Student: The target is the TrpR-related protein YerC/YecD from Bacillota: MCAKRSGDPAIEQLLEAIIKLQSIEECYDFFEELTTPKELQALSQRLEVAKLLLNGNTYMEIEAETGASTAIISRVKRILHNGNGSYRLMLNRLEQQSQ

The starting antibody Fv, numbered sequentially along each chain, is: VH: QVQLVQSGAEVKKPGSSVKVSCKASGGRLFFNPISWVRQAPGQGLEWMGWINPSNGRTNYAQKFQGRVIITADESSNTAYMELNSLKSEDTAVYYCAKPGIPLEPDPSGGSLGYSIIWGQGTMVTVSS VL: DIVLTQTPLSLPVSLGDQASISCRSSQSLVDSDGDSYLHWYLQKPGQSPKLLIYKASNRASGVPDRFSGSGSGTDFTLKISRVEAEDLGVYFCSQHVSSSTYTFGAGTKLELK

In silico complex, binder last:
């Protein structure tokens, strides 16, 4: 049973709004209003950390390239090991993207 | 699946320069760092340097510092390695290589997976 | 620079033998995550290197389980439990823990007696 995702309707509304974004320009505009600069930077840092971990980089290299703390890097590594594979899926899609 | 295709063999005179290309197909070359590695006939592998495409930074092996230039052109999905002031000792096969993105964790345990993609190699011969 | 020393430089075998190749590093290859950043490659004549083992002991995708790696820190071993004809070639160890630089061992040629 599970684990049905019976999420908060407000969270589902946010996710539906994100799915309706149609261009990088709409994404910039929406996230600029939705988030603080610090919040957006933290999200982008986690994605870059995930990419570098999957590339086989050391923690020292990742700290130098992203500014992420060891705690953040370790947390992302645990998610890459034990999570649902969404980081891997999205990073693979981004690599395969034309242009 | 990403593949790396390198430019053809070259014959050069001492003192000249060579520029080897590495073009990606099936994916973006510039998503990951790209390394250049060479191998003299009958010898081992020698790392020359890499380029990080996200910020354009390069890191060169000390032996090649001042003689090697690694560049990238996003519009053509191609990386380049230029080696200047060629000597006969620079006769080698030159490879480009980049990491892949593993789709699954390593099934045997506590590793995230790892893969690396190599170009086919480019023979550069330096002779008088 | 970190120096990787492989032994032996040549390893003659018969098909079906067990083979063992050593790689010794001049400095520890352990990063702060506790992993040793030592990799093993096989190169056949006229081909690009092929990754066999990464981070000392993990088999790369598609590599048969007759290949195993062990060791930590400075001393590493690659073993082949039963050598097959397709395993012949030159084996290299490599590292990239030091300052984003990479080095390779000189290689071990696995060849028939």
């Amino acid at each position: 049973m599970c684990a049905k995702r019976s999420g908060d309707p407000a969270i589902e509304q946010l996710l539906e709004a994100i799915i309706k974004l149609q261009s990088i320009e709409e994404c910039y505009d929406f996230f600029e209003e939705l988030t603080t600069p610090k919040e957006l930077q933290a999200l982008s840092q986690r994605l870059e950390v995930a990419k570098l971990l999957l590339n086989g980089n050391t923690y020292m290299e990742i700290e130098a390239e992203t500014g992420a703390s060891t705690a953040i890097i370790s947390r992302v590594k645990r998610i890459l090991h034990n999570g649902n594979g969404s980081y891997r899926l999205m990073l693979n899609r981004l690599e395969q993207q034309s242009q | 699946q990403v593949q790396l295709v390198q430019s053809g063999a070259e014959v050069k005179k001492p003192g000249s320069s060579v520029k080897v290309s590495c073009k990606a197909s099936g994916g973006r070359l510039f998503f990951n760092p790209i390394s250049w590695v060479r191998q003299a006939p009958g010898q081992g592998l020698e790392w020359m340097g890499w380029i990080n495409p996200s910020n354009g930074r390069t890191n060169y092996a000390q032996k090649f510092q001042g003689r090697v230039i690694i560049t990238a052109d996003e519009s053509s999905n191609t990386a380049y390695m230029e080696l200047n002031s060629l000597k006969s000792e620079d006769t080698a096969v030159y490879y480009c290589a980049k990491p892949g993105i593993p789709l699954e964790p390593d099934p045997s345990g506590g590793s995230l997976g790892y893969s690396i993609i190599w170009g086919q190699g480019t023979m550069v011969t330096v002779s008088s | 620079d970190i120096v990787l020393t492989q032994t032996p430089l040549s390893l003659p075998v018969s098909l079906g033998d067990q083979a063992s190749i050593s790689c010794r590093s001049s400095q520890s290859l352990v990063d702060s995550d506790g992993d040793s950043y030592l990799h093993w490659y096989l190169q056949k004549p006229g081909q690009s290197p092929k990754l066999l083992i990464y981070k000392a002991s993990n088999r790369a995708s598609g590599v048969p389980d007759r290949f195993s790696g062990s060791g930590s820190g400075t001393d590493f071993t690659l073993k082949i439990s039963r050598v097959e004809a397709e395993d012949l070639g030159v084996y290299f160890c490599s590292q990239h823990v030091s300052s984003s630089t990479y080095t390779f061992g000189a290689g071990t040629k696995l060849e028939l007696k």

Tutor: Every structure and outcome here is a computed prediction, with nothing measured in a lab.

Student: How does heavy-chain Phe31Asn change affinity for the target?

Tutor: It probably lowers it. In CDR-H1, Phe31 rests against target Lys51, Leu91, Leu94 and Glu95. Asparagine keeps the backbone hydrogen bond to Lys51 but loses that packing, presumably being too small and polar to cover the leucines. The starting design remains the baseline, which only an improvement replaces.

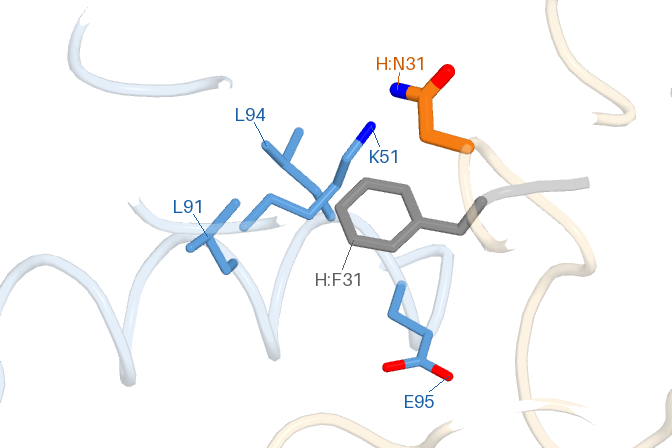
Heavy-chain Phe31Asn, with the old side chain gray, the new one orange, and target Lys51, Leu91, Leu94 and Glu95 blue. Here and below, any dashes link polar atoms that lie close in one sampled model; some don't hold up in repeat predictions, and the text doesn't count them.

Student: What's the verdict on heavy-chain Arg28Tyr?

Tutor: Neutral, with predicted binding about unchanged. This CDR-H1 swap gives up a hydrogen bond to the target's Leu94 backbone and packing on Glu95 and Gln97. The backbone-to-backbone bond with Glu95 survives, suggesting the side chain matters little. Arg28 stays.

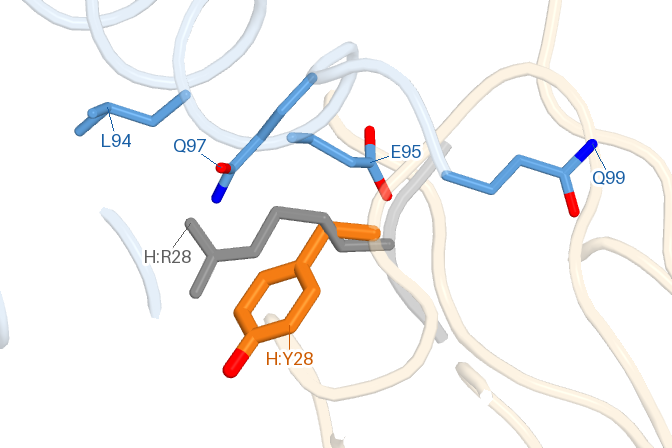
Heavy-chain Arg28Tyr beside target Leu94, Glu95 and Gln97.

Student: Is binding gained or reduced with heavy-chain Arg57Tyr?

Tutor: Neither, by the prediction. CDR-H2 loses a salt bridge to target Glu65, and tyrosine finds no lasting partner, while light-chain Ser98 gains packing on target Met60. That bridge seems dispensable, but the baseline stands.

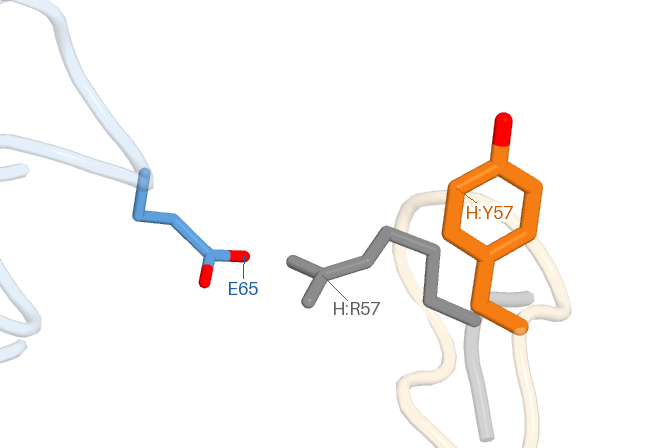
Heavy-chain Arg57Tyr beside target Glu65.

Student: Would heavy-chain Ser111Glu make the binder better?

Tutor: Probably, yes. Serine in CDR-H3 only grazes target His81, whereas glutamate hydrogen-bonds to it through the backbone. Heavy-chain Pro105 also settles against His81, and the light-chain Ser100 backbone bonds to target Glu61. The benefit may come from better seating of the loops. This variant becomes the baseline.

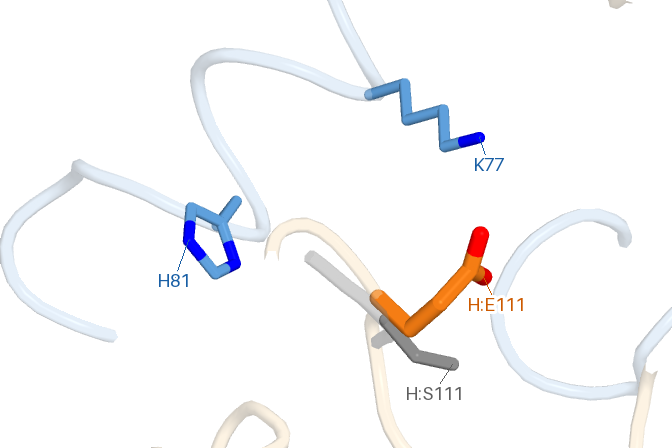
Heavy-chain Ser111Glu with target Lys77 and His81.

Student: Is heavy-chain Leu112Ile tolerated without loss of affinity?

Tutor: Yes, and predicted affinity even improves. This CDR-H3 residue keeps its packing on target Leu53, Leu80 and His81 and its backbone bond to Arg88, but trades Lys77 for Leu54. Heavy-chain Glu111 now forms a salt bridge with that lysine. Branching closer to the backbone may fit the leucine patch better. Ile112 is carried forward.

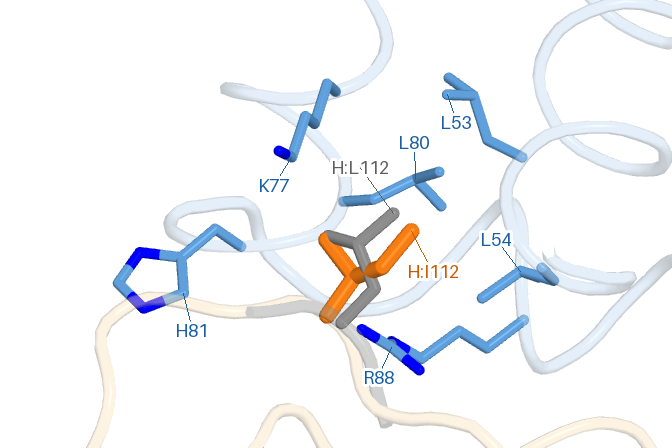
Heavy-chain Leu112Ile among target Leu53, Leu54, Lys77, Leu80, His81 and Arg88.

Student: How does heavy-chain Pro105Ile change affinity?

Tutor: It probably lowers it, so proline stays. Pro105 in CDR-H3 lies against target His81 and Arg88, while isoleucine holds only His81. Heavy-chain Ile101 also shifts from target Leu91 and Glu95 to Leu54. Losing the Arg88 packing is a plausible cost.

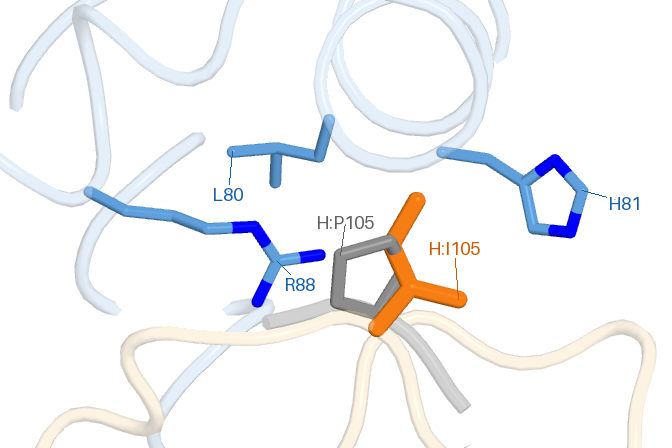
Heavy-chain Pro105Ile near target Leu80, His81 and Arg88.

Student: What's the verdict on heavy-chain Ile101Thr?

Tutor: Unfavorable, with weaker binding expected. In the baseline, this CDR-H3 isoleucine leans on target Leu91 and Glu95. Threonine instead touches Asn92 and hydrogen-bonds to Glu95, which apparently doesn't repay the lost nonpolar contact.

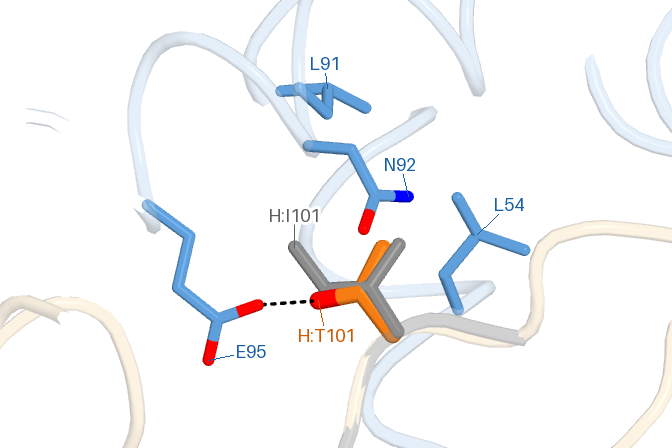
Heavy-chain Ile101Thr with target Leu54, Leu91, Asn92 and Glu95.

Student: Is binding gained or reduced with heavy-chain Arg28His, Ser54Leu and Leu103Val plus light-chain Ser99Arg?

Tutor: Reduced, as modelled. His28 retains the backbone bond to target Glu95, but the shorter Val103 in CDR-H3 loses its packing on target Asn92. The other two positions only skim the target before and after. The shortening may hurt, though no single swap can be blamed.

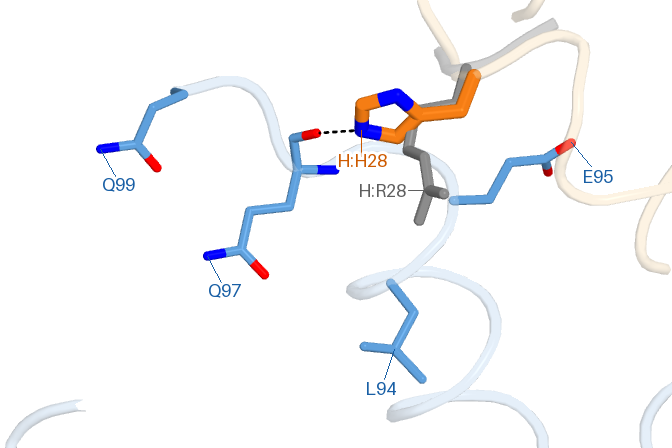
Heavy-chain Arg28His beside target Leu94, Glu95 and Gln97.

Student: Would light-chain Asp33Lys make the binder better?

Tutor: Probably not; it looks worse. Either residue in CDR-L1 packs against target Tyr59, but light-chain Asp31 loses its packing on target Thr58. Charge may matter too: Asp33 pairs with target Lys77 in the starting design, so a lysine here could be repelled.

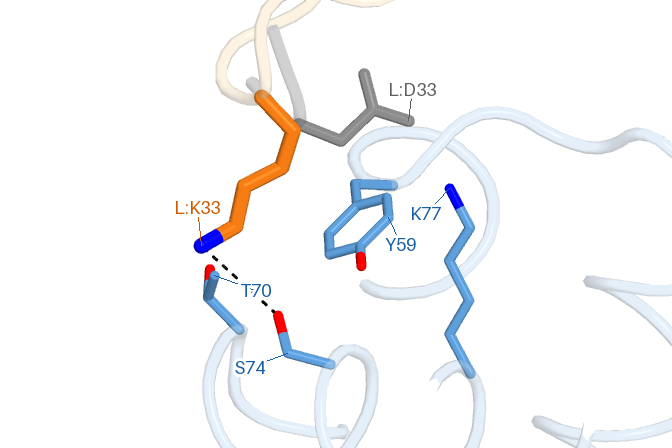
Light-chain Asp33Lys near target Tyr59, Thr70, Ser74 and Lys77.

Student: Is heavy-chain Phe31Tyr tolerated without loss of affinity?

Tutor: No, predicted affinity drops. Tyrosine keeps the backbone bond to target Lys51 and the Leu94 contact, but no longer packs against Lys51, Leu91 or Glu95. Together with the asparagine result, this suggests the patch prefers a wholly nonpolar ring.

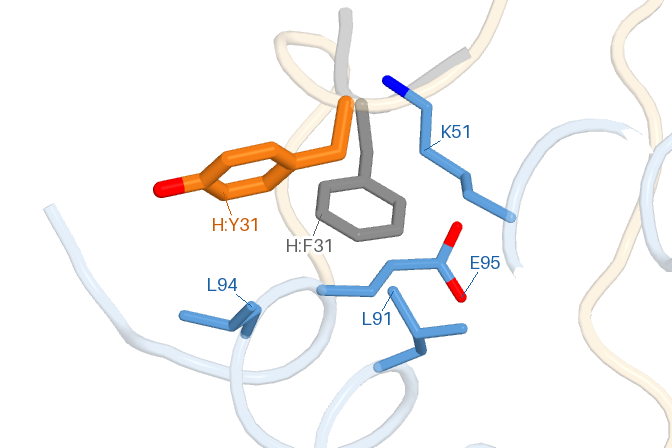
Heavy-chain Phe31Tyr among target Lys51, Leu91, Leu94 and Glu95.

Student: How do heavy-chain Pro102Leu, Glu111Gly and Ile112Leu with light-chain Ser99Gly change affinity?

Tutor: They probably lower it. In CDR-H3, positions 102 and 112 both lose packing on target Leu54, and 102 loses its backbone bond to target Arg88. Gly111 can't form the salt bridge to target Lys77, and Gly99 gives up only a faint contact. Heavy-chain Ile101 gains target Leu54 and Asn92, apparently without making up the combined loss.

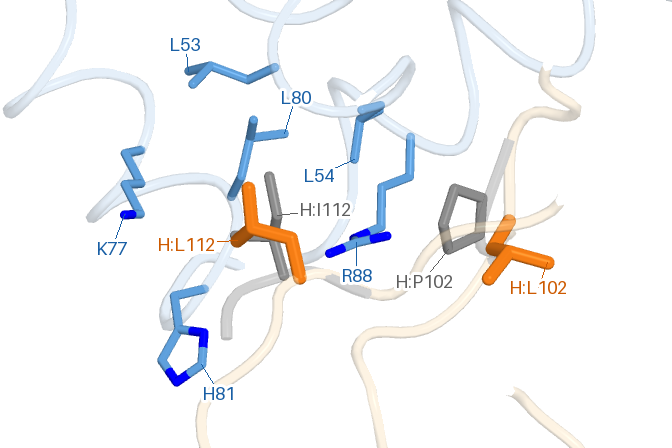
Heavy-chain Ile112Leu and Pro102Leu with target Leu53, Leu54, Lys77, Leu80, His81 and Arg88.

Student: What's the verdict on light-chain Ser99Tyr?

Tutor: Unfavorable, with weaker computed binding. Serine in CDR-L3 just brushes target Glu61, and tyrosine just brushes Met60 and Glu61. The contacts don't explain the drop.

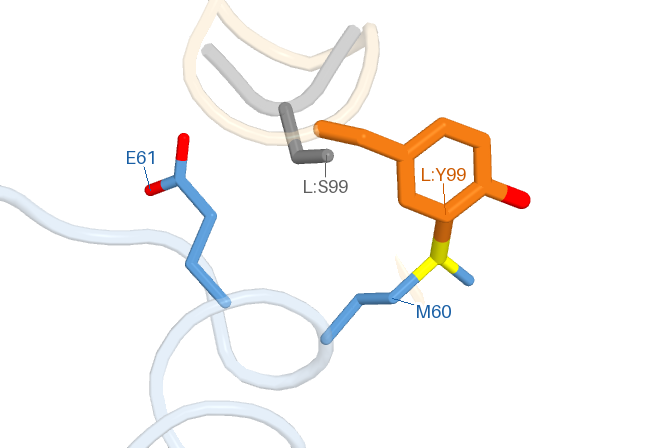
Light-chain Ser99Tyr beside target Met60 and Glu61.

Student: Is binding gained or reduced with heavy-chain Gly100Ser, Ile101Ala and Ile112Leu plus light-chain Tyr37Arg?

Tutor: Greatly reduced, by the prediction. The variant can't be placed reliably on the target, so its contacts are unknown. In the baseline, both isoleucines cover target leucines, Gly100 grazes target Leu54, and Tyr37 in CDR-L1 rests on target Thr58. Disturbing them together may remove too much support.

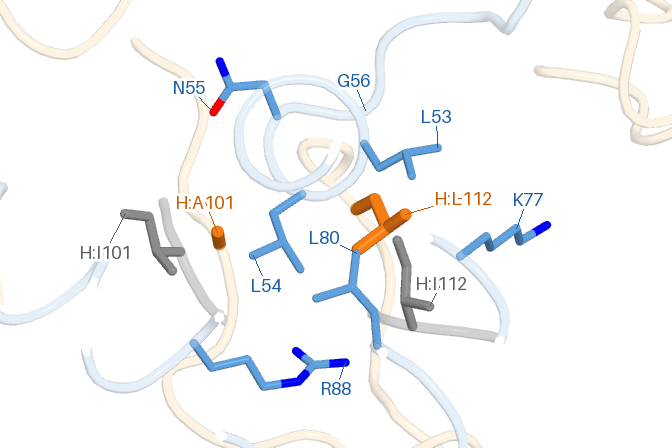
Heavy-chain Ile112Leu and Ile101Ala, laid onto the baseline's pose, near target Leu53, Leu54, Leu80 and Arg88.

Student: Would heavy-chain Tyr114Gly make the binder better?

Tutor: Probably not; it looks far worse. This CDR-H3 ring lies over target Asn55 and Gly56, and glycine leaves no lasting contact. Heavy-chain Pro102 also loses target Leu54, and heavy-chain Ile101 moves there from target Leu91 and Glu95. Despite new polar contacts elsewhere, the loop seems to need the ring as a brace.

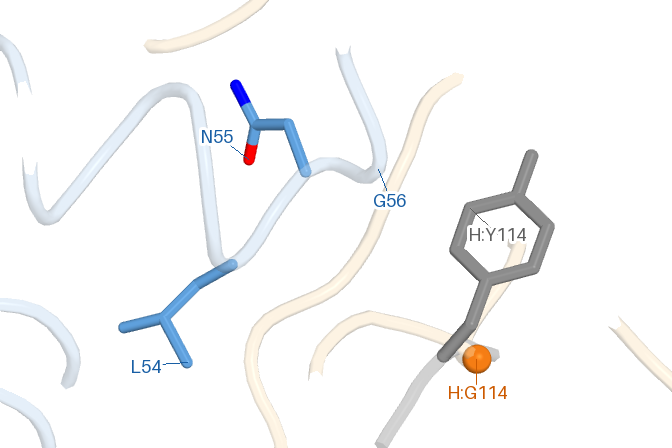
Heavy-chain Tyr114Gly with target Leu54, Asn55 and Gly56.

Student: Are heavy-chain Asn32Phe, Asn52Ile and Pro99Asn with light-chain His96Tyr tolerated without loss of affinity?

Tutor: No, predicted affinity falls sharply. Phe32 in CDR-H1 exchanges a hydrogen bond to target Asn55 for wider packing, and Ile52 loses a faint touch on target Glu65. Asn99 bonds to the target's Asn55 backbone, and Tyr96 to its Glu61. Yet heavy-chain Phe31, Pro102 and Leu103 lose packing on target Glu95, Leu54 and Asn92, respectively. The new contacts may come at the expense of the overall fit.

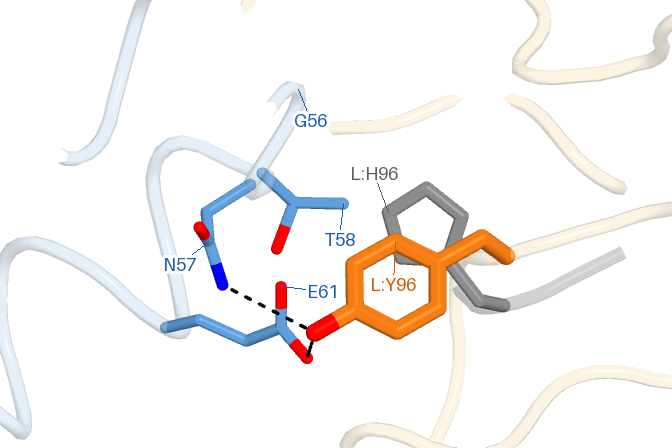
Light-chain His96Tyr near target Gly56, Asn57, Thr58 and Glu61.

Student: How do heavy-chain Pro33Arg and Ser108Asp with light-chain Asp31Glu and Val97Leu change affinity?

Tutor: They probably raise it, and all four join the baseline. Pro33 in CDR-H1 hardly reaches the target, whereas arginine forms salt bridges with its Glu61 and Glu65. Glu31 keeps packing on target Thr58 but loses a bond to the target's Tyr59 backbone, while Asp108 and Leu97 make little or no contact. Elsewhere, heavy-chain Gly109 bonds to target His81 and light-chain Ser98 to target Thr58, though heavy-chain Ile101 loses its packing. Charge pairing by arginine is an appealing explanation, but no variant isolates it.

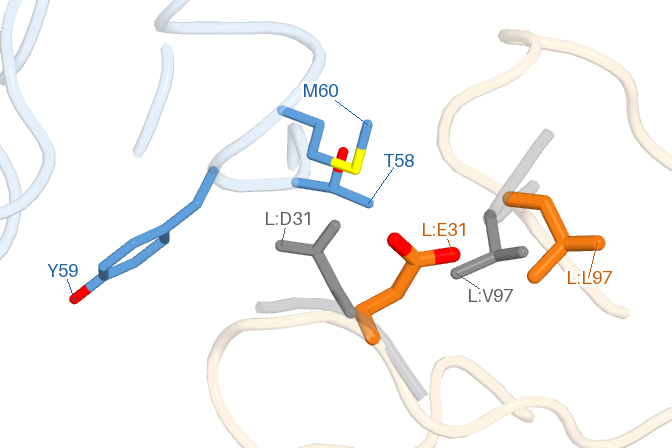
Light-chain Asp31Glu and Val97Leu beside target Thr58, Tyr59 and Met60.

Student: What's the verdict on heavy-chain Tyr114Thr?

Tutor: Very unfavorable, with much weaker binding expected. Like glycine, threonine fails to cover target Asn55 and Gly56. Heavy-chain Pro102 and Pro105 lose packing on target Leu54 and His81, and heavy-chain Ile112 loses its bond to target Arg88. Again, the ring appears to support the whole loop.

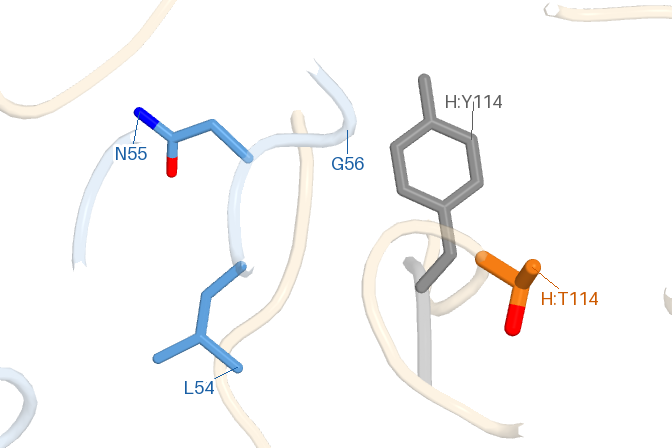
Heavy-chain Tyr114Thr with target Leu54, Asn55 and Gly56.

Student: Is binding gained or reduced with heavy-chain Pro105Trp?

Tutor: Neither; predicted binding is about the same, so proline stays. Tryptophan keeps target His81 and Arg88 and adds a hydrogen bond to the His81 backbone. Given the isoleucine result, reaching Arg88 may matter more than proline's rigidity.

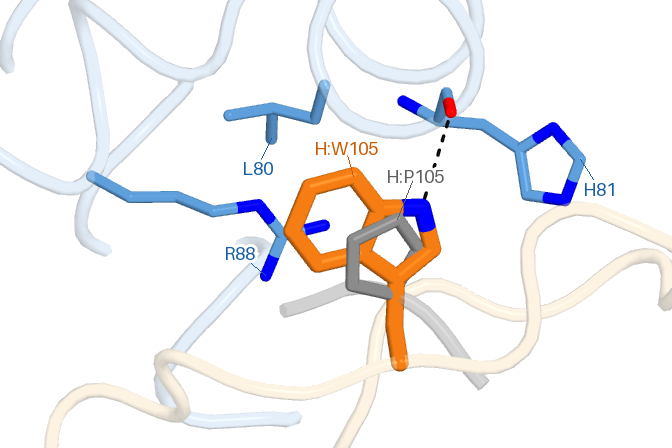
Heavy-chain Pro105Trp near target Leu80, His81 and Arg88.

Student: Which design is best overall?

Tutor: The one with heavy-chain Pro33Arg, Ser108Asp, Ser111Glu and Leu112Ile and light-chain Asp31Glu and Val97Leu. Its interface is confidently modelled, and it is predicted to bind far better than the start: VH: QVQLVQSGAEVKKPGSSVKVSCKASGGRLFFNRISWVRQAPGQGLEWMGWINPSNGRTNYAQKFQGRVIITADESSNTAYMELNSLKSEDTAVYYCAKPGIPLEPDPDGGEIGYSIIWGQGTMVTVSS VL: DIVLTQTPLSLPVSLGDQASISCRSSQSLVESDGDSYLHWYLQKPGQSPKLLIYKASNRASGVPDRFSGSGSGTDFTLKISRVEAEDLGVYFCSQHLSSSTYTFGAGTKLELK

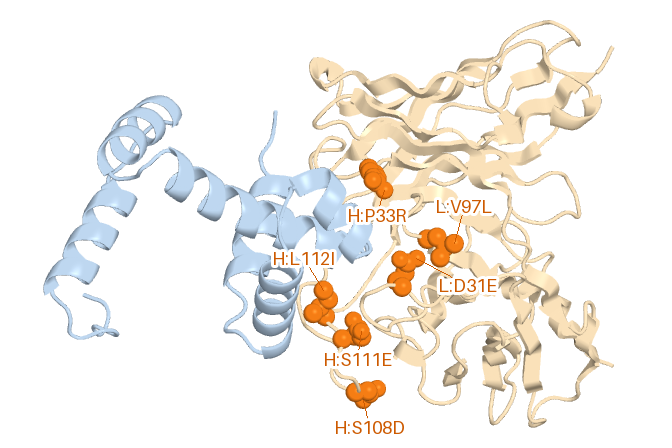
The final complex, with the target pale blue, the binder pale orange and the changed side chains as orange spheres.

Student: What does this target want from a binder?

Tutor: The predictions favor close packing by the heavy chain: a nonpolar ring at 31 for target Leu91 and Leu94, isoleucine at 112 for target Leu53, Leu54 and Leu80, and tyrosine at 114 over target Asn55 and Gly56. They also favor keeping heavy-chain Ile101 and Pro102, with proline or tryptophan at 105 against target Arg88.

Around that core they favor complementary charges: heavy-chain Glu111 for target Lys77 and, less certainly, heavy-chain Arg33 for target Glu61 and Glu65. They argue against polar groups at heavy-chain 31 or 101, lysine at light-chain 33, tyrosine at light-chain 99 and, especially, a small residue at heavy-chain 114.